# Minibinder variants against an Aspergillus CBM-cenC domain

## The starting design

The starting design was a 73-residue minibinder that laid a β-sheet and a short helix against its target, a CBM-cenC domain-containing protein from Aspergillus. Every structure and binding outcome described here came from prediction, with nothing tested experimentally.

Target sequence: MSAPPFEPIVANSGFETGLLAPWIPSDPAAATIANGTQAYTGDYYLALRNAPGNRPNWVHQPLNDLDASTNYTVTAQVSGPAVSAANYCSAWIHVGANVTTGLIDRVDLSYDDFGKWLTLEGQFQPKSDSVELYLRAACTLSGASHTSALFWDDIIVAPAPVLD

Starting binder sequence: MRWGEATKKAKGEKPAIFEDDRHRYALYYDKKSDTFIHFVFNKKGNLLNKITHILLEDGELFPQKVERFPVKV

Structure prediction before any mutation:
């Protein structure tokens, strides 16, 4: 192993470019990069909005150059806005062939969680040198057709600690 | 208890009771509507939400309807 600068496995993991790329949205209107002091770290974070009728939306990117013999840790920070009409939200991380396979972790947010950052965490072992990472969000609004956002920051994938 | 384990237990006609550091959960399966009824309590035991879920093909519970219960002062 050489000692070059570390290259993160998740590109634009903290959204500090101020742009969504290279994350790919399920709907371009659902994913925006916001700026503010409420970011988990730095200045920027992802605002990911559900579709009307409580349907989910997601963003994703490929993870490349993985070692199929290695376990990887996935962590992500998710928050609901401090002022929200949403009654209940769910956040998922998947690593797999599509947005519904390879669930890593799920957190649900009740209205007393809003305004706080919660951590999703898990591990996976890739079957090949490339897999897809998905962040999936849905919020359920009582009697409303309006959308609500979950905020995401610091999406990190790294090799898991090896056995001692 | 993970969500997948909770749905299996509830479908086996036993309520699934589990918690994390923020909430206590009770998950029931309603055979008549083929839905899961999910209650969310804070750590003090106050009911916050009653959620009706459907089970998706990927095994995930998806909220279909939510009721909110404000905590009294």
């Amino acid at each position: 192993m050489s000692a070059p600068p570390f290259e993160p496995i998740v590109a634009n993991s903290g959204f500090e470019t101020g742009l969504l790329a290279p994350w790919i949205p399920s709907d371009p209107a659902a994913a925006t990069i916001a700026n503010g002091t409420q970011a988990y770290t730095g200045d920027y974070y992802l605002a990911l909005r559900n579709a009307p009728g409580n349907r989910p939306n997601w963003v994703h990117q490929p993870l490349n150059d993985l070692d199929a013999s290695t376990n990887y840790t996935v962590t992500a920070q998710v928050s609901g806005p401090a002022v929200s009409a949403a009654n209940y939200c769910s956040a998922w991380i998947h690593v797999g062939a599509n947005v519904t396979t390879g669930l890593i972790d799920r957190v649900d947010l009740s209205y007393d969680d809003f305004g706080k950052w919660l951590t999703l965490e898990g591990q996976f072992q890739p079957k090949s040198d490339s897999v897809e990472l998905y962040l999936r969000a849905a919020c359920t609004l009582s009697g409303a057709s309006h959308t609500s956002a979950l905020f995401w920051d610091d999406i990190i994938v790294a090799p898991a600690p090896v056995l001692d | 208890m993970r969500w997948g384990e909770a749905t299996k237990k509830a479908k086996g006609e036993k309520p699934a009771i589990f918690e994390d550091d923020r909430h206590r959960y009770a998950l029931y399966y309603d055979k008549k509507s083929d839905t899961f009824i999910h209650f969310v309590f804070n750590k003090k035991g106050n009911l916050l939400n009653k959620i009706t879920h459907i089970l998706l093909e990927d095994g995930e519970l998806f909220p279909q309807k939510v009721e909110r219960f404000p905590v009294k002062v």

The binder's sheet covered the target's Tyr88 with Val40, Asn49, Ile51 and Val66. Nearby, binder Trp3 rested against target Arg106 and Asp108, while Glu60 and Arg22 formed salt bridges with target Arg106 and Asp113, respectively. Each variant made one change to the template, meaning the best design up to that point, and was compared with it.

## Serine in place of Val66

With serine in place of Val66, in the binder's fifth strand, predicted binding was much stronger. Valine had lain against the target's Asn87, Tyr88 and Thr140. Serine hydrogen-bonded to Asn87 and Thr140, and binder Pro63 settled against target Tyr88 and Ser90. A small polar side chain probably suited these polar loops and let the strand sit closer. This variant became the template.

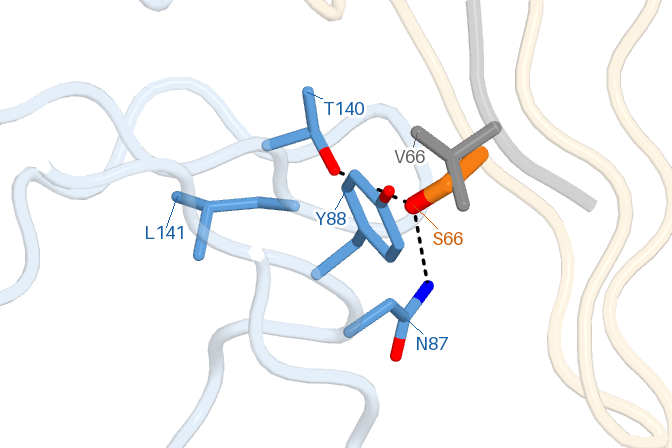
Serine (orange) in place of Val66 (gray), with target Asn87, Tyr88, Thr140 and Leu141 in blue. Here and below, any dashes link polar atoms that lie close in one sampled model; the text goes by what most predictions agree on, which may be fewer bonds.

## Valine in place of Ile51

Valine in place of Ile51, in the fourth strand, was predicted to stabilize the complex. Both side chains touched the target's Tyr88. Binder Val40 now met that ring too, and binder Leu56 reached target Pro56, although Phe62 lost contact with target Ala138. Removing one carbon may have eased the fit around the tyrosine. The change was carried forward.

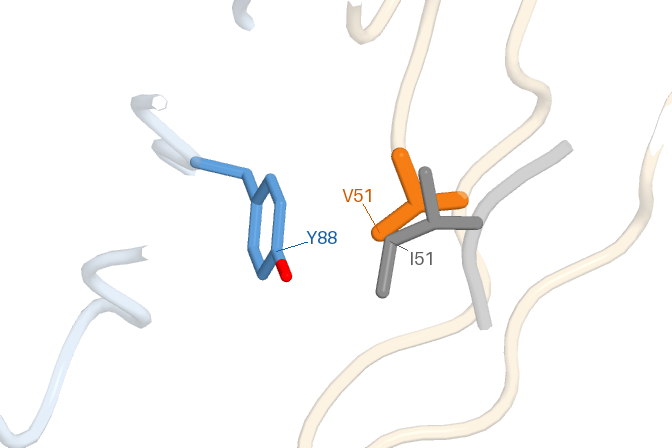
Valine in place of Ile51, beside target Tyr88.

## Alanine in place of Leu48

Alanine in place of Leu48 left predicted binding about the same. Leucine, in the fourth strand, had leaned on the target's Tyr111 and Asp112, whereas alanine only grazed them. Either that contact contributed little, or a new salt bridge from binder Glu57 to target Arg55 offset its loss. The template kept leucine.

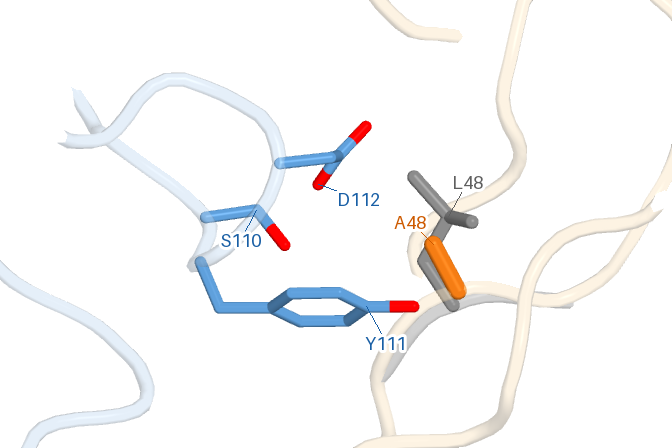
Alanine in place of Leu48, near target Ser110, Tyr111 and Asp112.

## Serine in place of Lys65

Serine in place of Lys65, in the fifth strand, made the binder less likely to bind, by the model. Both residues merely brushed the target's Thr140, so the contacts did not explain the decline. Lysine stayed.

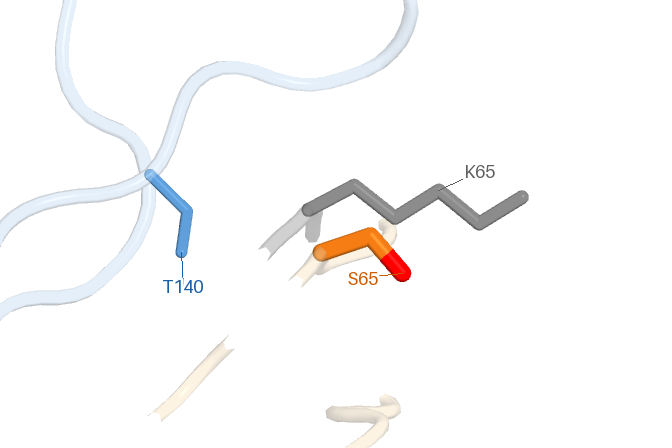
Serine in place of Lys65, near target Thr140.

## Threonine in place of Asn49

With threonine in place of Asn49, the binder was predicted to bind more weakly. From the fourth strand, asparagine had touched the target's Tyr88 and hydrogen-bonded to its Ser110. Threonine hardly reached either. Binder His38 and His53 moved against Tyr88, while Val40 left it. The shorter, branched side chain probably could not stand in for the amide, and the change was dropped.

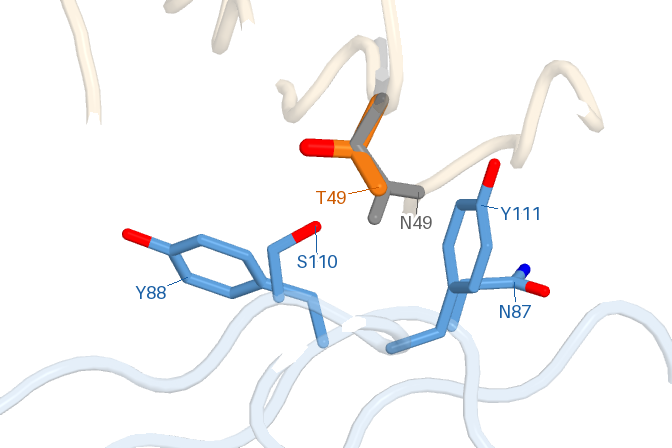
Threonine in place of Asn49, with target Asn87, Tyr88, Ser110 and Tyr111.

## Isoleucine in place of Ser66

Isoleucine in place of Ser66 was predicted to destabilize the complex greatly. In this template, serine simply rested against the target's Thr140. Isoleucine touched Tyr88 as well, but binder Val40 lost that ring and Asp58 lost its salt bridge to target Arg136. As with the original valine, a branched hydrophobic side chain seemed to crowd this spot. Serine was retained.

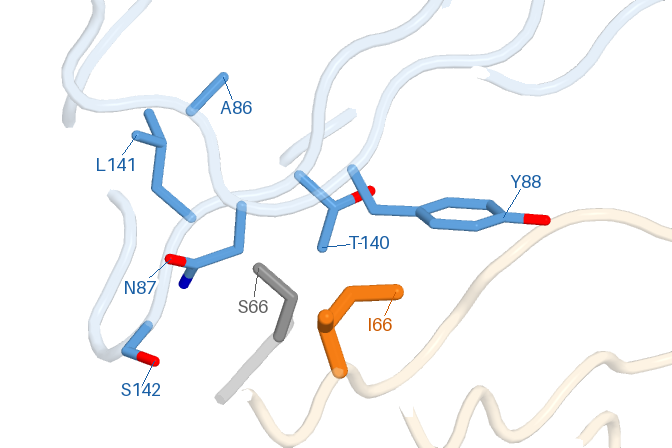
Isoleucine in place of Ser66, among target residues including Asn87, Tyr88 and Thr140.

## Phenylalanine in place of Arg68

Predicted binding was weaker with phenylalanine in place of Arg68, in the fifth strand. Arginine had lain along the target's Tyr111. The new ring kept that contact and added Ala85, so lost packing was no explanation. A flexible, charged side chain may be more at home here. The template was unchanged.

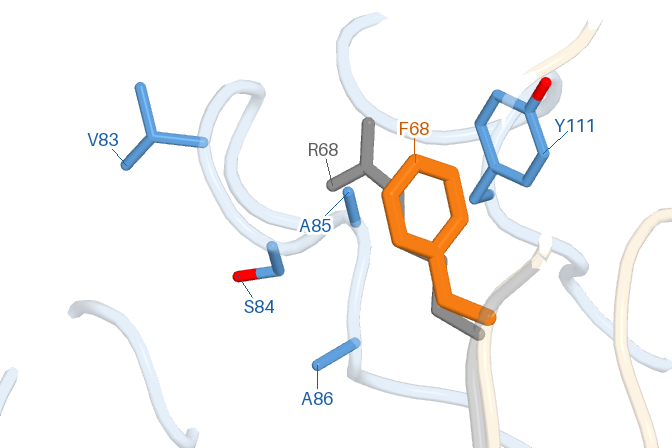
Phenylalanine in place of Arg68, with target residues including Ala85 and Tyr111.

## Asparagine in place of His38

Asparagine in place of His38, in the third strand, made the binder far more likely to bind, by the model. Histidine had hydrogen-bonded to the target's Tyr88, which asparagine only skimmed, and binder Pro63 gained contact with target Cys89. Giving the tyrosine room may have been worth more than the hydrogen bond. This variant became the new template.

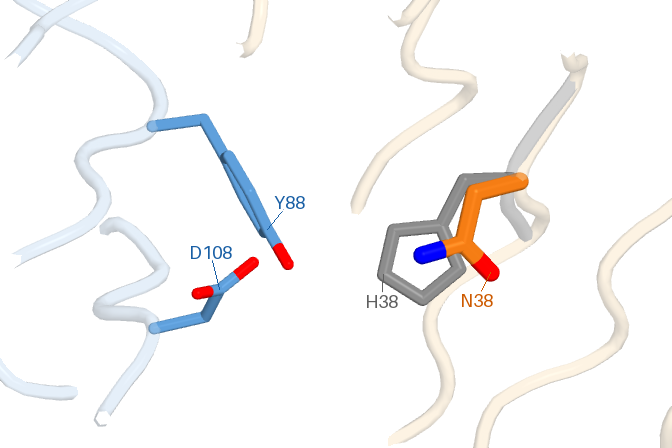
Asparagine in place of His38, with target Tyr88 and Asp108.

## Isoleucine in place of Val51

Putting isoleucine back in place of Val51 made little difference to predicted binding. Either residue touched the target's Tyr88, though with isoleucine, binder Asn49 lost that ring and Pro63 lost target Cys89. Valine's earlier advantage may have depended on crowding by His38, which was now gone. The template kept valine.

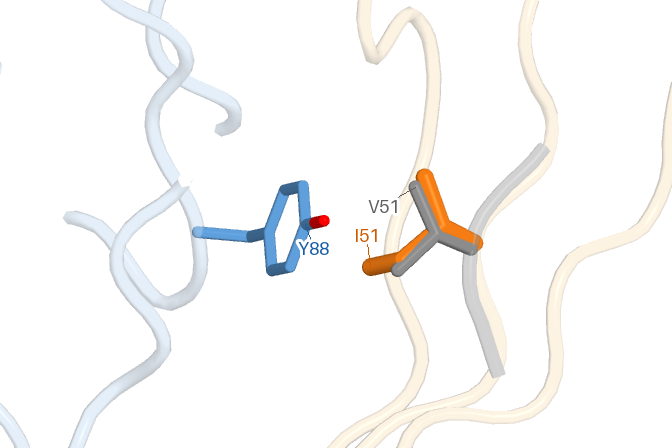
Isoleucine in place of Val51, beside target Tyr88.

## Aspartate in place of Trp3

Aspartate in place of Trp3, in the binder's first helix, gave much weaker predicted binding. Tryptophan had spanned the target's Arg106 and Asp108. Aspartate formed a salt bridge with Arg106 but left Asp108, and binder Phe62 shifted from target Asn54 toward Trp92 and Arg136. An ion pair apparently could not replace the broad indole surface. Tryptophan stayed.

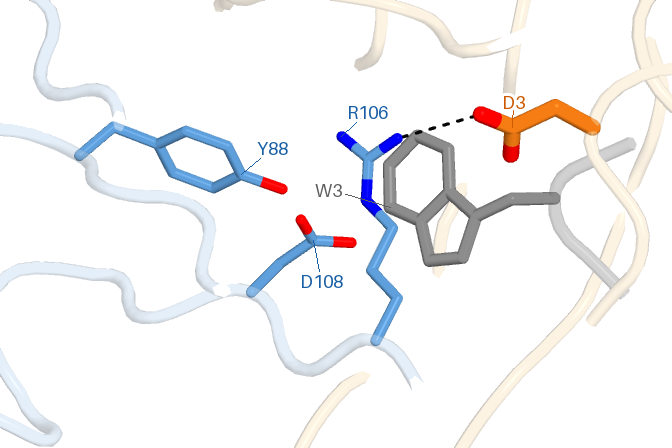
Aspartate in place of Trp3, with target Tyr88, Arg106 and Asp108.

## Phenylalanine in place of Leu48

With phenylalanine in place of Leu48, the complex was predicted to be about as stable as before. The ring met the target's Tyr111 and Asp112, just as leucine had. Despite some shuffling of contacts elsewhere, extra bulk seemed neither to help nor to hurt. The change was not adopted.

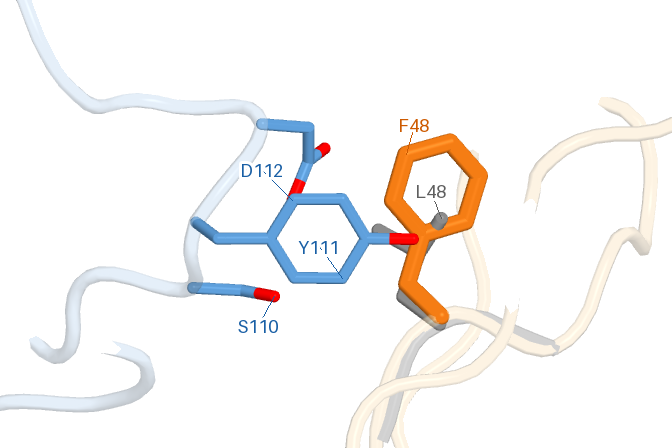
Phenylalanine in place of Leu48, with target Ser110, Tyr111 and Asp112.

## Lysine in place of Trp3

A binder with lysine in place of Trp3 was predicted to bind far more weakly. Lysine scarcely reached the target's Arg106 and did not pair with Asp108. Binder His23, Leu56 and Pro63 also lost contacts. Since neither charge had served here, the missing ring was the likelier cause. The variant was set aside.

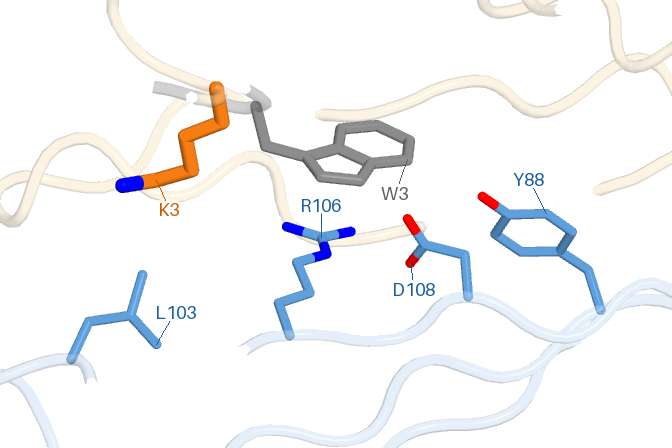
Lysine in place of Trp3, with target Tyr88, Leu103, Arg106 and Asp108.

## Histidine in place of Trp3

Histidine in place of Trp3 was predicted to destabilize the complex severely. It lay against the target's Arg106 and hydrogen-bonded to Asp108, so it kept both of tryptophan's partners. Yet, as with aspartate and lysine, binder His23 came away from target Ser110 and binder Leu56 from target Pro56. This suggested that the larger ring helped seat the wider interface. Tryptophan remained in the template.

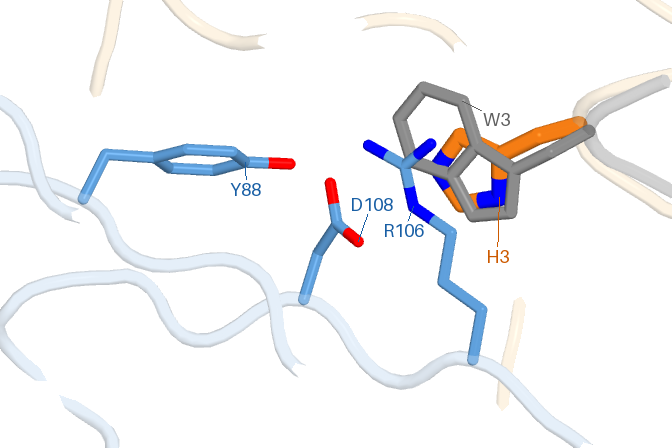
Histidine in place of Trp3, with target Tyr88, Arg106 and Asp108.

## Tyrosine in place of Phe62

Tyrosine in place of Phe62, in the fifth strand, left the binder about as likely to bind, by the model. Both rings lay against the target loop at Asn54, Arg55 and Pro56. Tyrosine added a hydrogen bond to Arg55, while binder Pro63 lost target Cys89. The shared ring probably did most of the work, and phenylalanine was kept.

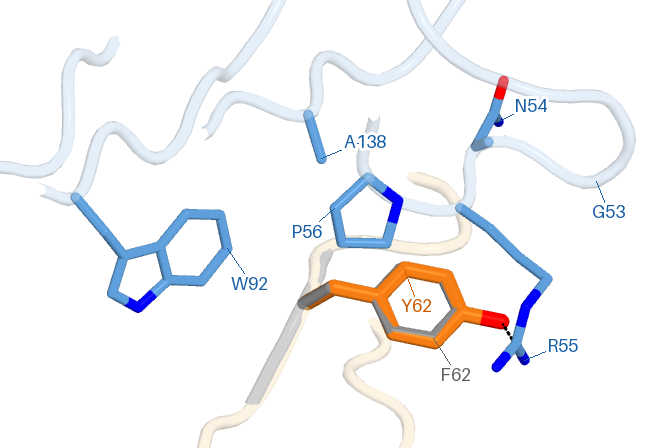
Tyrosine in place of Phe62, with target residues including Asn54, Arg55 and Pro56.

## Valine in place of Leu48

Predicted binding held roughly steady with valine in place of Leu48. Valine kept leucine's contact with the target's Tyr111 but not with Asp112. Together with the alanine and phenylalanine variants, this suggested that size mattered little here. The template did not change.

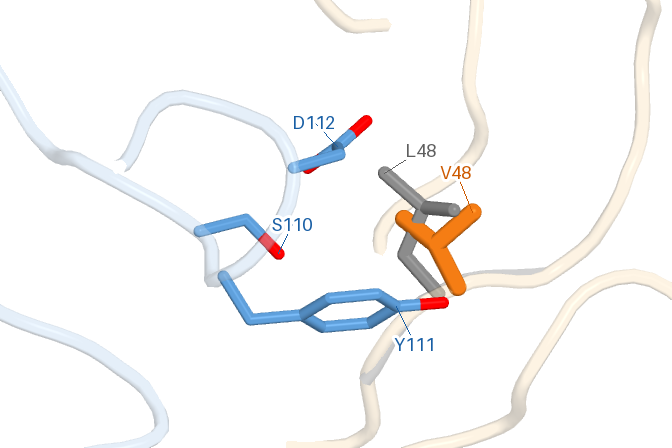
Valine in place of Leu48, with target Ser110, Tyr111 and Asp112.

## Alanine in place of Val40

With alanine in place of Val40, in the third strand, the binder was predicted to bind about as tightly as the template. Alanine gave up most of valine's contact with the target's Tyr88. Binder Asn38 hydrogen-bonded to that tyrosine, and Asn49 and Val71 gained backbone-mediated hydrogen bonds with target Tyr111, which may have compensated. Valine was retained.

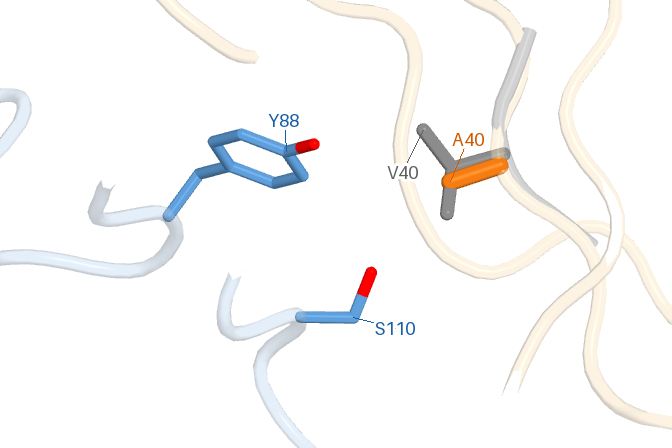
Alanine in place of Val40, near target Tyr88 and Ser110.

## The final design

The best design combined serine in place of Val66, valine in place of Ile51 and asparagine in place of His38. Its predicted binding was much stronger than that of the starting design, and its interface was modelled with confidence.

Final binder sequence: MRWGEATKKAKGEKPAIFEDDRHRYALYYDKKSDTFINFVFNKKGNLLNKVTHILLEDGELFPQKSERFPVKV

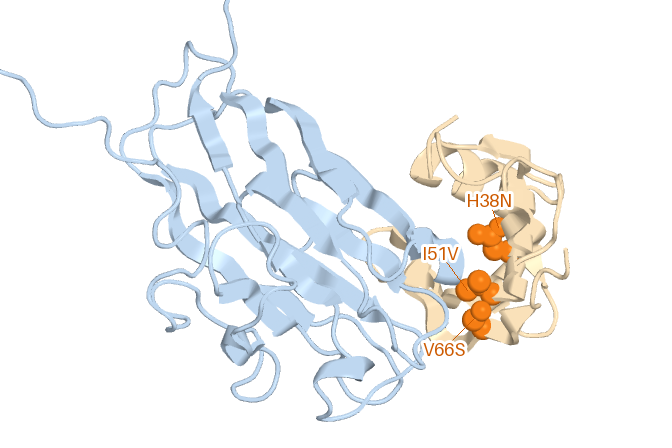
The final complex, with the target pale blue, the binder pale orange and the side chains that differ from the start shown as orange spheres.

## What this target wants from a binder

The predictions favored modest side chains around the target's Tyr88, since every retained change trimmed a binder residue beside it. Position 66 did best with small, polar serine and position 38 with asparagine. Position 51 accepted valine or isoleucine once Asn38 was present. In the final model, binder Pro63 nestled among target Tyr88, Cys89, Ser90, Ala138 and Thr140.

Over the target's Arg106 and Asp108, the predictions favored the large ring of binder Trp3. They also preferred Asn49, reaching target Ser110, and Arg68, along target Tyr111, as well as Lys65 for reasons that remained unclear. Position 62 took either aromatic residue tried, and positions 40 and 48 tolerated the nonpolar alternatives tested. Binder Arg22, His23, Asp58 and Glu60 supplied polar contacts but were never varied, so their importance was untested.

The changes to avoid, by the model, were smaller or charged replacements for Trp3, branched hydrophobic residues at 66, histidine at 38, threonine at 49, serine at 65 and phenylalanine at 68. An added hydrogen bond or salt bridge did not by itself ensure stronger predicted binding.